Editing a nanobody against a Campylobacter Tad2-like protein

A glutamate on a helix, its negative charge flanked by leucines, marks this site on the Thoeris anti-defense 2-like domain-containing protein of an unclassified Campylobacter. Neighboring strands and loops complete the surface. The structures and binding effects described here all come from computation, and none is an experimental finding.

Target sequence: MKIYEVLNQNKRGMGYFRSSWNIHAFIQMSYTSGIYTLYEVRDTELFKSPFEFSQEDIDASDWQVDNLCALESKLLSIQEANKNKAS

Starting nanobody: QVQLVESGGGVVQAGGSLRLSCAASGSTSDIDFLAWYRQAPGNVRRLVAAIRVGDGIINYEDSVRGRFTISRDNAENTVSLQMNSLKPEDTAIYYCNVRISKEGSNKILVSWGQGTQVTVSS

Predicted starting complex, target first:
């Protein structure tokens, strides 16, 4: 779906991601500021950063939505798997 | 640093109930996400229930929805999991998990408890 399609159908407690991100990242709008935050795993660490839509992101049709707890648990699972490989 | 201690595990008959508790200590003010995970023998650790601190949104894994209840005690820095109508497939080690996200930092820290065994016999 396009980004505007997933945002029009969404409710509180949802996060958004592109299929091309291979479950390594998702975005969430901050409830208090209205700014989007990117949550991602890089190697064995979890990060958050401000997110702004690029033209590529606006043109993309691989946007998906899931609940935030599911997305957060997927990132944790990737982090744990990466830590196991690094040891 | 946040340290987590789980309690309340044990052996119970199918259909029974248990209440797990997780006490957080240390630098707890930046915790933004609390969860219970479980790991059955031979499987990976999987989410059971989670609560987000800022907006209070709760989510449950589908197989426990309606049977398990996560709750947070703001005064005591504890998170609990009330487990009702227990089934043998709920047998696992249950782990408390927190995420810590400081204002002005881009790094998210994660802390895990040591786990508490729950065994449900038929």
């Amino acid at each position: 779906m396009k980004i505007y399609e997933v945002l029009n159908q969404n409710k509180r407690g949802m996060g958004y991601f592109r299929s091309s991100w291979n479950i390594h990242a998702f975005i969430q709008m901050s409830y208090t500021s209205g700014i989007y935050t990117l949550y991602e795993v890089r190697d064995t660490e979890l990060f958050k950063s401000p997110f702004e839509f690029s033209q590529e992101d606006i043109d993309a049709s691989d946007w998906q939505v899931d609940n935030l707890c599911a997305l957060e648990s997927k990132l944790l699972s990737i982090q744990e798997a990466n830590k196991n490989k690094a040891s | 640093q946040v340290q987590l201690v789980e309690s309340g595990g044990g052996v119970v008959q199918a259909g029974g109930s248990l209440r797990l508790s997780c006490a957080a200590s240390g630098s707890t003010s930046d915790i933004d996400f609390l969860a219970w995970y479980r790991q059955a023998p031979g499987n990976v650790r999987r989410l059971v229930a989670a609560i987000r601190v800022g907006d209070g949104i709760i989510n449950y894994e589908d197989s426990v929805r309606g049977r398990f209840t996560i709750s947070r005690d703001n005064a005591e820095n504890t998170v609990s999991l009330q487990m009702n109508s227990l089934k043998p497939e709920d047998t696992a080690i249950y782990y408390c998990n927190v995420r810590i996200s400081k204002e002005g930092s881009n790094k998210i820290l994660v802390s895990w408890g040591q786990g508490t065994q729950v065994t449900v016999s038929s």

Numbering runs sequentially along each chain and follows no antibody scheme. That glutamate is the target's Glu72. In the starting model, the binder's CDR1 and framework meet the helical face, CDR2 reaches the target's Gly13, Gln28 and Leu68, and CDR3 runs beside target residues 45 to 48. Each trial edits the binder and is compared with the baseline, the best design so far.

Problem 1. If V110N were made in CDR3, would predicted binding suffer?

Solution. No, it would improve, and V110N enters the baseline. Val110 rests against the target's Leu76, whereas the polar Asn110 only grazes target Leu46 and Gln79. The binder's framework Arg45 now meets Leu76, and its Leu47 gains a backbone hydrogen bond to target Ser73. The benefit may come from this resettling of the framework.

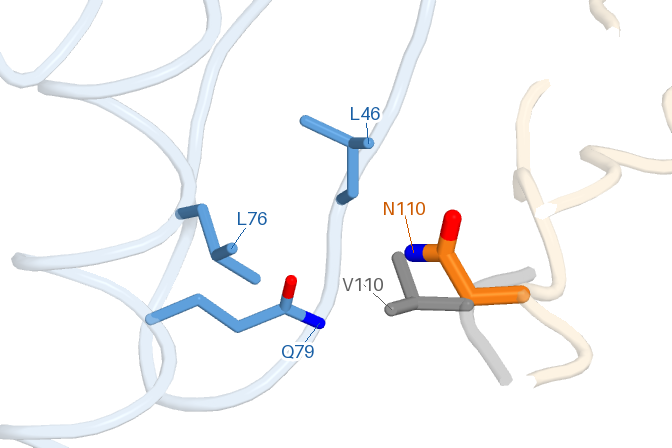
V110N near target Leu46, Leu76 and Gln79, with the old side chain gray, the new one orange and target residues blue. Throughout, dashed lines are the polar contacts of just the one model drawn; the text counts only contacts that most of the models share.

Problem 2. Is R99N, in CDR3, a neutral change for binding?

Solution. No, it is predicted to be detrimental. Arg99 forms a salt bridge with the target's Glu72. The short, uncharged asparagine loses it and merely brushes target Leu46 and Leu76, while binder Arg45 leaves Leu76. The missing charge pair is the likely cause, and arginine stays.

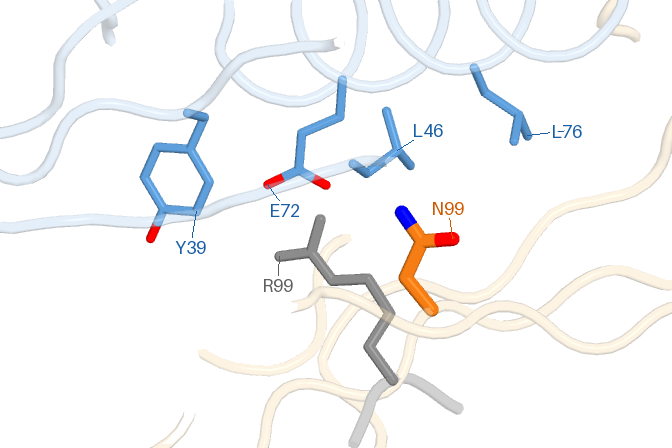
R99N with target Tyr39, Leu46, Glu72 and Leu76.

Problem 3. Estimate whether R99E improves, impairs or maintains binding.

Solution. It is expected to impair binding severely, and is dropped. The model cannot place this binder reliably, so there are no new contacts to read. Putting a negative charge where arginine paired with the target's Glu72 plausibly turns attraction into repulsion.

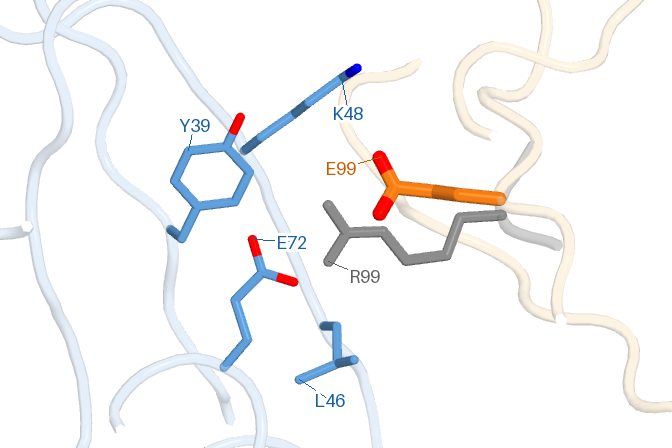
R99E with target Tyr39, Leu46, Lys48 and Glu72.

Problem 4. Determine whether the N110D variant retains, exceeds or falls short of the baseline's binding.

Solution. It exceeds it in the prediction, and Asp110 is carried forward. Asparagine's faint contacts with target Leu46 and Gln79 give way to no lasting contact at all, and binder Ser101 loses its hydrogen bond to target Lys48. The contacts do not explain the gain.

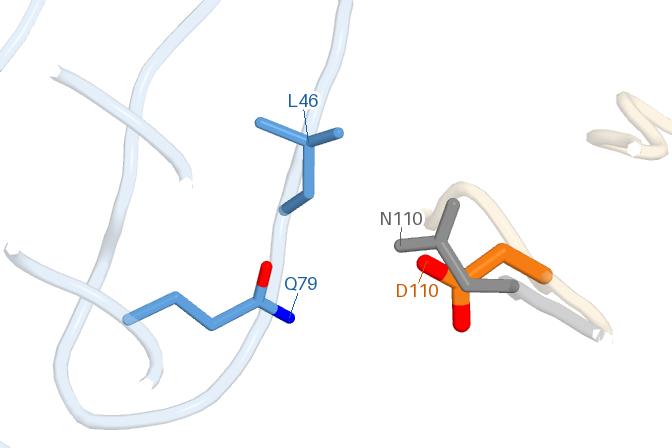
N110D with target Leu46 and Gln79.

Problem 5. Is G54L, in CDR2, a gain-of-affinity substitution?

Solution. No, predicted affinity is about the same, so glycine stays. Gly54 just skims the target's Thr32, and leucine finds no consistent partner. A larger hydrophobic side chain seems to offer little when there is no surface for it to cover.

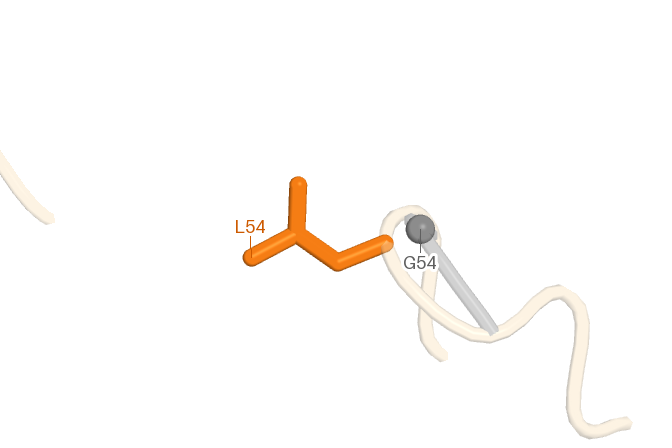
G54L, with no target residue close enough to draw.

Problem 6. Identify the impact of R99K/S101P, both in CDR3, on binding strength.

Solution. Modelled binding strength decreases, and neither edit is kept. Lys99 gives up arginine's contacts with target Glu72 and Leu46. It instead touches Leu76, hydrogen-bonds to Gln79 and sits near the like charge of target Lys83. Pro101 loses serine's slight contact with target Lys48. The whole binder shifts, with its Tyr37 moving from target Leu76 to Glu80. Positive charge alone may not suffice at position 99, though the proline could also be responsible.

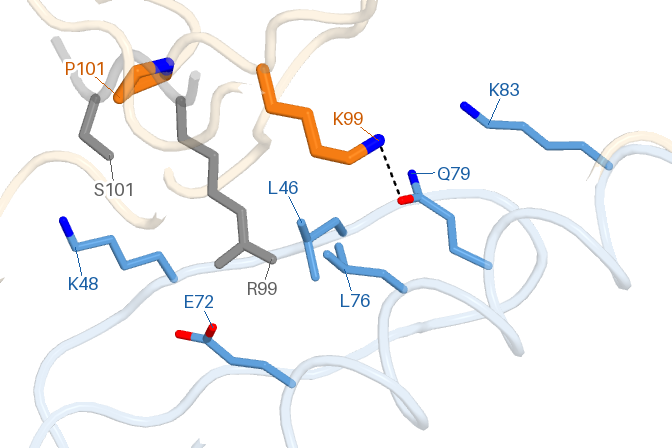
R99K/S101P with target Leu46, Lys48, Glu72, Leu76, Gln79 and Lys83.

Problem 7. Would predicted binding suffer if R52Y were made in CDR2?

Solution. No, it would improve, and Tyr52 joins the baseline. Arg52 has by now formed its own salt bridge with the target's Glu72. Tyrosine replaces this with a hydrogen bond and lays its ring against target Leu68, which probably suits a carboxylate bordered by hydrophobic surface. Nearby, binder Asn59 moves from Leu68 to target Gly13, and both Asn59 and the backbone of binder Tyr60 gain hydrogen bonds to target Asn67.

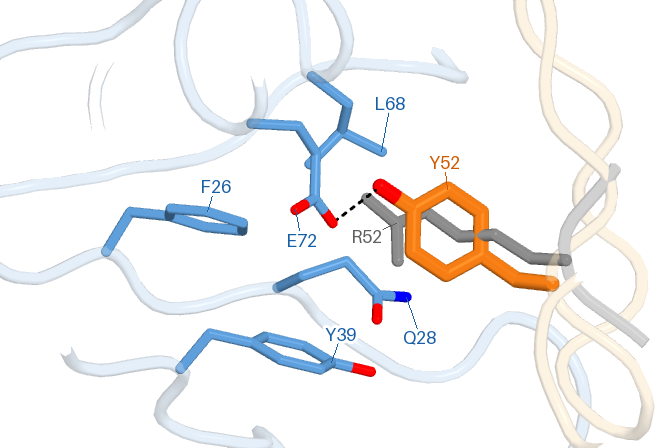
R52Y with target Phe26, Gln28, Tyr39, Leu68 and Glu72.

Problem 8. Is the CDR3 pair R99Y/I108V neutral as far as binding goes?

Solution. No, it is predicted to be highly detrimental, and the baseline stands. No dependable arrangement of the complex emerges. Tyrosine cannot reproduce Arg99's salt bridge to target Glu72, and valine trims a side chain that lies against target Tyr39, Leu46, Phe47 and Lys48. The earlier trials make losing arginine a likely cause, but valine's share is unknown.

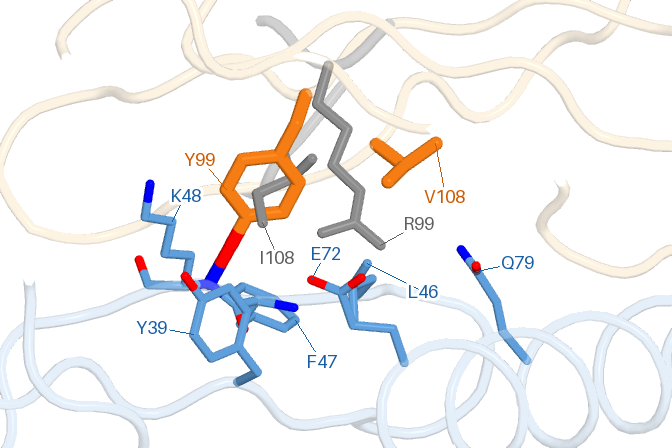
R99Y/I108V with target Tyr39, Leu46, Phe47, Lys48 and Glu72.

Problem 9. Estimate whether I108L improves, impairs or maintains binding.

Solution. It is expected to maintain binding, and the baseline keeps isoleucine. Leucine touches the same target residues, Tyr39, Leu46, Phe47 and Lys48, and preserves the backbone hydrogen bond to Leu46. This largely hydrophobic patch apparently accepts either isomer. Added contacts from binder Asp32 to target Lys48 and binder Asn59 to target Cys69 bring no clear benefit.

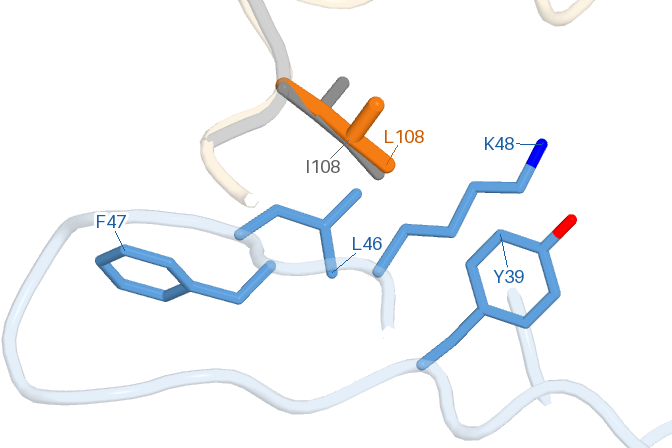
I108L with target Tyr39, Leu46, Phe47 and Lys48.

Problem 10. Determine whether the Y52F variant retains, exceeds or falls short of the baseline's binding.

Solution. It falls far short in the prediction, so tyrosine stays. Phenylalanine still meets the target's Leu68 and also touches Gln28, but it lacks the hydroxyl that bonds to Glu72. Binder Arg99 also loses contact with target Leu46. Arginine and tyrosine can both donate a hydrogen bond and phenylalanine cannot, which suggests that Glu72 needs a polar partner here.

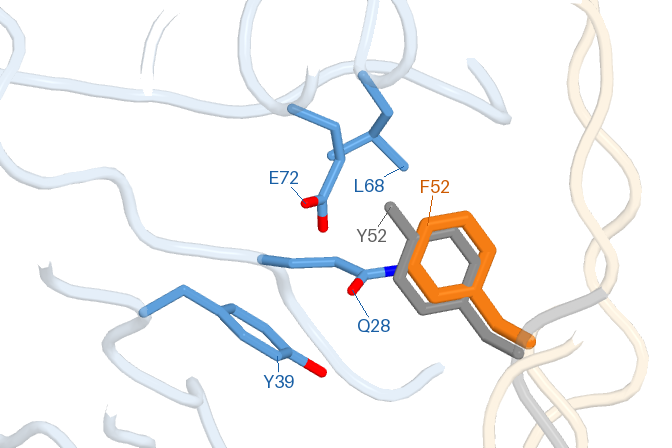
Y52F with target Gln28, Tyr39, Leu68 and Glu72.

Problem 11. Does K102E, in CDR3, bring a gain in affinity?

Solution. No, computed affinity is essentially unchanged, and the edit is not adopted. Neither lysine nor glutamate stays in contact with the target. Charge reversal, so costly at position 99, seems to matter little without a partner nearby.

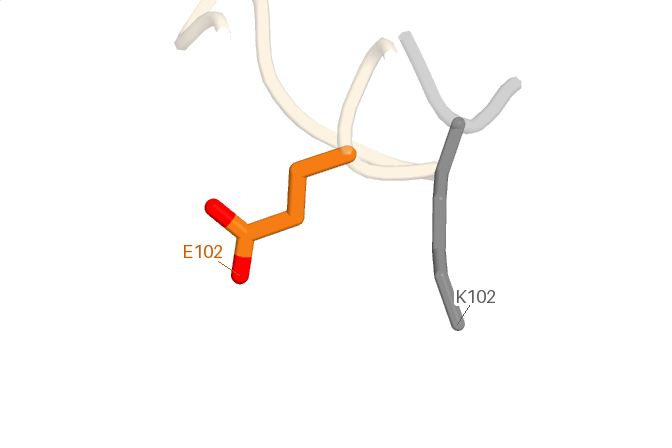
K102E, with no target residue near enough to show.

Problem 12. Identify the impact of D32F, in CDR1, on binding strength.

Solution. Predicted binding strength decreases, so aspartate remains. Asp32 forms a salt bridge with the target's Lys48. Phenylalanine can lean on that lysine, as binder Ser101 now does, but cannot balance its charge, which probably accounts for the loss. The contacts from binder Tyr60 to target Asn67 and binder Arg99 to target Leu46 also disappear.

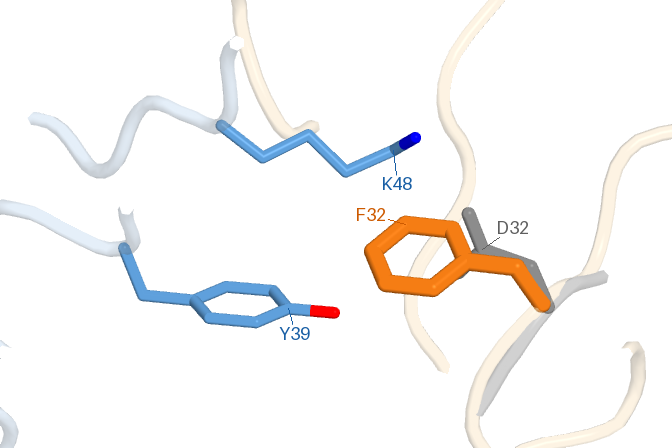
D32F with target Tyr39 and Lys48.

Problem 13. If D55Y/I57F were made in CDR2, would predicted binding suffer?

Solution. Yes, it would, and both edits are set aside. Tyr55 trades aspartate's hydrogen bond to target Ser30 for one to Thr37, while touching Gln28 and Ser30. Phe57 presses on target Tyr31 and Leu68, which isoleucine only grazes. Yet binder Tyr60 loses its bond to target Asn67, and binder Arg99 leaves target Leu46. The rings may gain local contact at the expense of the wider fit, though neither can be blamed individually.

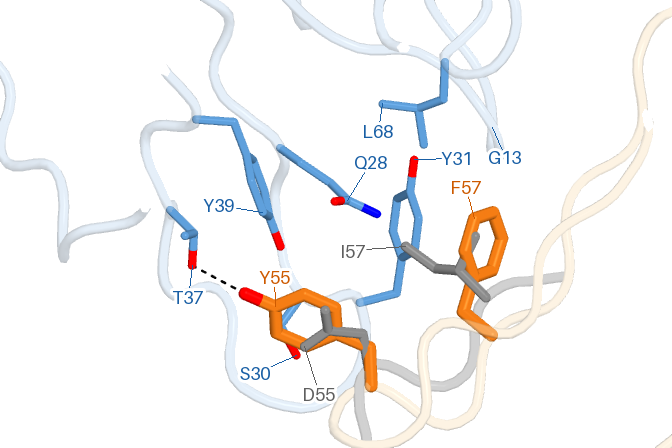
D55Y/I57F with target Gln28, Ser30, Tyr31, Thr37 and Leu68.

Problem 14. Is I57L/I108L a neutral change for binding?

Solution. No, it is predicted to be beneficial, and both edits enter the baseline. Leu57 exchanges isoleucine's glancing contacts with target Gln28, Met29, Tyr31 and Leu68 for a firmer one with Gly13, and binder Asn59 gains a hydrogen bond to that glycine's backbone. Leu108 keeps isoleucine's contacts, while binder Arg46 leaves target Ser73. Since I108L alone changes little, the gain probably comes from Leu57 fitting against the glycine loop, alone or in concert with Leu108.

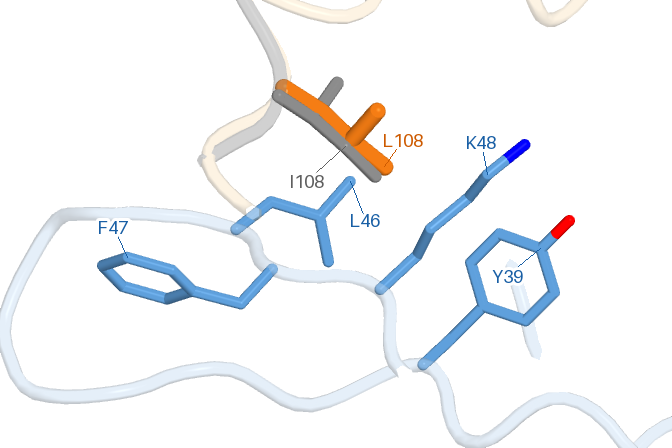
I108L with target Tyr39, Leu46, Phe47 and Lys48.

Problem 15. Estimate whether N106T, in CDR3, improves, impairs or maintains binding.

Solution. It is expected to maintain binding, and asparagine stays. Threonine lies less closely against the target's Lys48 but keeps the hydrogen bond between their backbones. That main-chain link, available to either residue, seems to be what this position contributes.

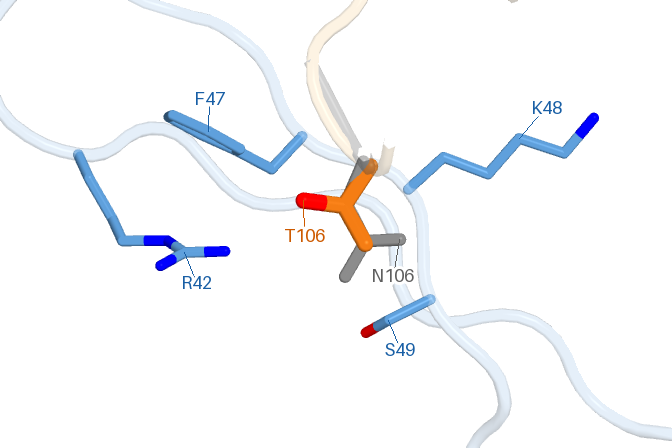
N106T with target Arg42, Phe47, Lys48 and Ser49.

Problem 16. Determine whether R99N, made on the present baseline, retains, exceeds or falls short of its binding.

Solution. It falls far short in the prediction and is dropped. The model no longer settles on a trustworthy placement without Arg99, which contacts target Leu46 and pairs with Glu72. The loss is larger than in trial 2, perhaps because Arg52 was then still available to offset Glu72's charge.

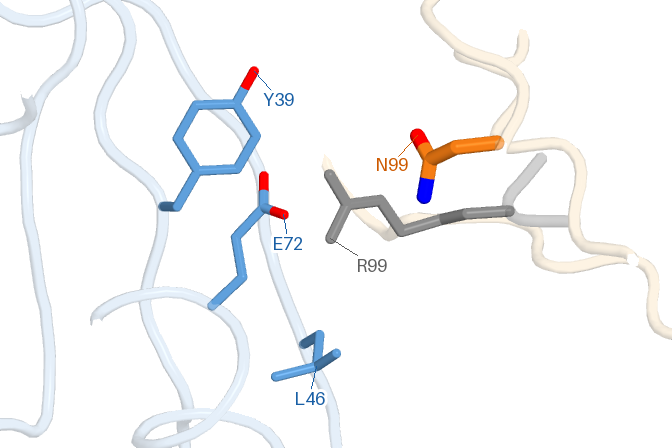
R99N with target Tyr39, Leu46 and Glu72.

Problem 17. Is I100V, in CDR3, a gain-of-affinity substitution?

Solution. No, modelled affinity hardly moves, and isoleucine remains. Although it directly follows Arg99, position 100 makes no persistent target contact with either side chain, so removing one carbon probably leaves the interface undisturbed.

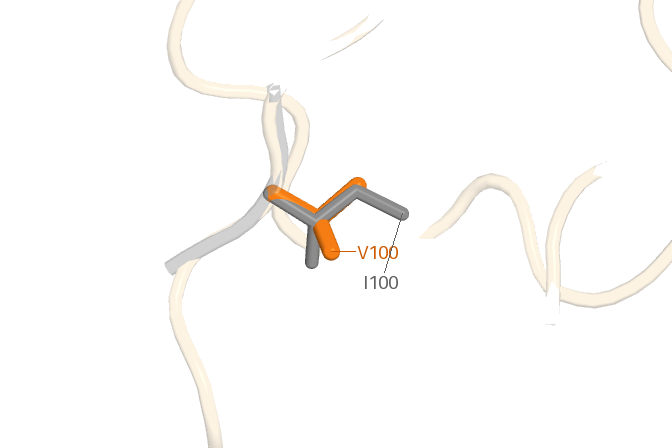
I100V, with no target residue within drawing range.

Problem 18. Identify the impact of E103P, in CDR3, on binding strength.

Solution. Predicted binding strength is about the same, and the edit is not kept. Neither glutamate nor proline engages the target, and binder Arg46 regains contact with target Ser73 to no clear effect. This part of the loop appears to tolerate proline's restricted backbone.

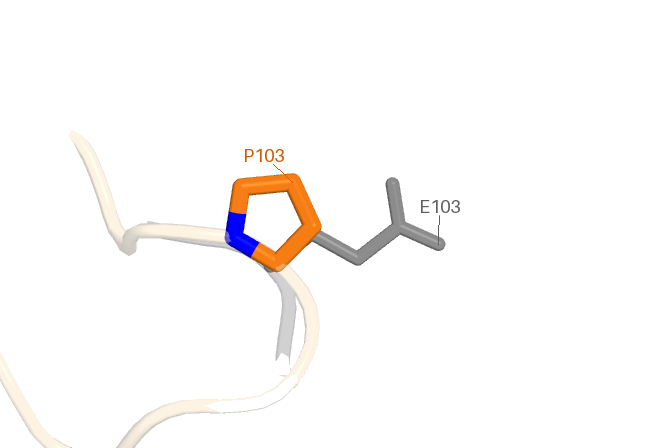
E103P, with no target residue close enough to appear.

Problem 19. Would predicted binding suffer if N106T/K107R were made in CDR3?

Solution. No, it would hold steady, and the baseline is unchanged. Thr106 again keeps the backbone bond to target Lys48. Arg107, like lysine, lies against target Glu45 and Phe47 and forms a salt bridge with Glu45, so either long, positive side chain seems to serve. Binder Tyr52 loses contact with target Gln28 at no evident cost.

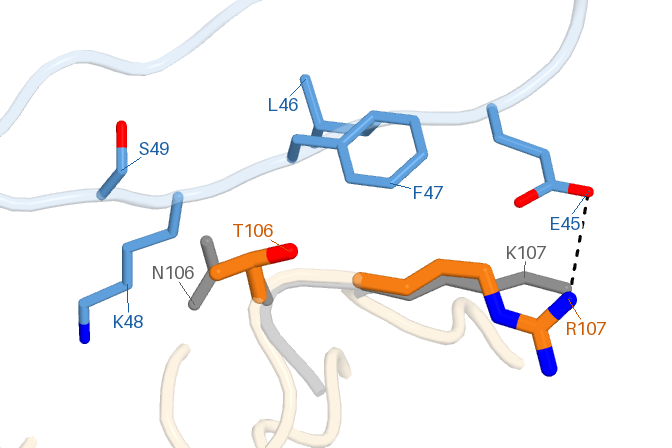
N106T/K107R with target Glu45, Leu46, Phe47, Lys48 and Ser49.

The best design overall comes from trial 14 and carries R52Y/I57L/I108L/V110D. It is predicted to bind far better than the starting nanobody, and its interface is modelled with confidence.

Final sequence: QVQLVESGGGVVQAGGSLRLSCAASGSTSDIDFLAWYRQAPGNVRRLVAAIYVGDGLINYEDSVRGRFTISRDNAENTVSLQMNSLKPEDTAIYYCNVRISKEGSNKLLDSWGQGTQVTVSS

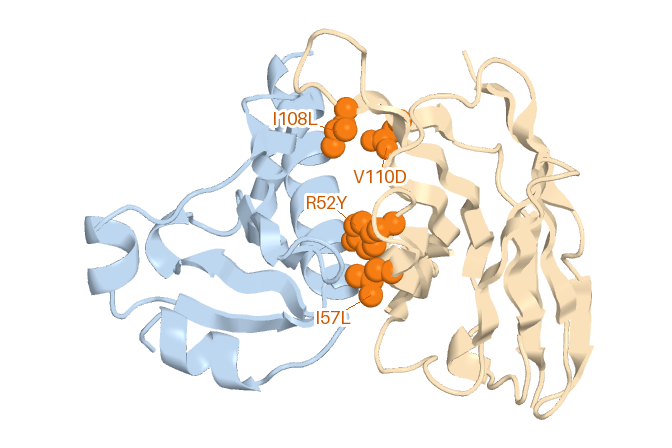
The whole final complex, with the target pale blue, the binder pale orange and side chains that differ from the start as orange spheres.

Above all, the predictions favor a binder that satisfies the target's Glu72 from two positions: arginine at 99 for a salt bridge, and tyrosine at 52 for a hydrogen bond, with its ring against target Leu68. Along the target's strand, they favor aspartate at binder position 32 facing Lys48, lysine or arginine at 107 facing Glu45, and leucine or isoleucine at 108 against Tyr39, Leu46 and Phe47, with backbone hydrogen bonds from 106 and 108. Leucine at 57, tested only with Leu108, suits the target's Gly13 loop. At 110, aspartate is preferred to asparagine and asparagine to valine, for reasons the contacts leave unclear. The binder's Tyr37, Arg45 and Trp112 cover target Leu76, and its Asn59, Tyr60 and Asp62 bond to target Asn67, though no trial edits these residues.

The changes tried at binder positions 54, 100, 102 and 103 offer little. The predictions argue against aromatic rings at both 55 and 57, phenylalanine at 32 and, most strongly, removing the hydroxyl of Tyr52 or replacing Arg99.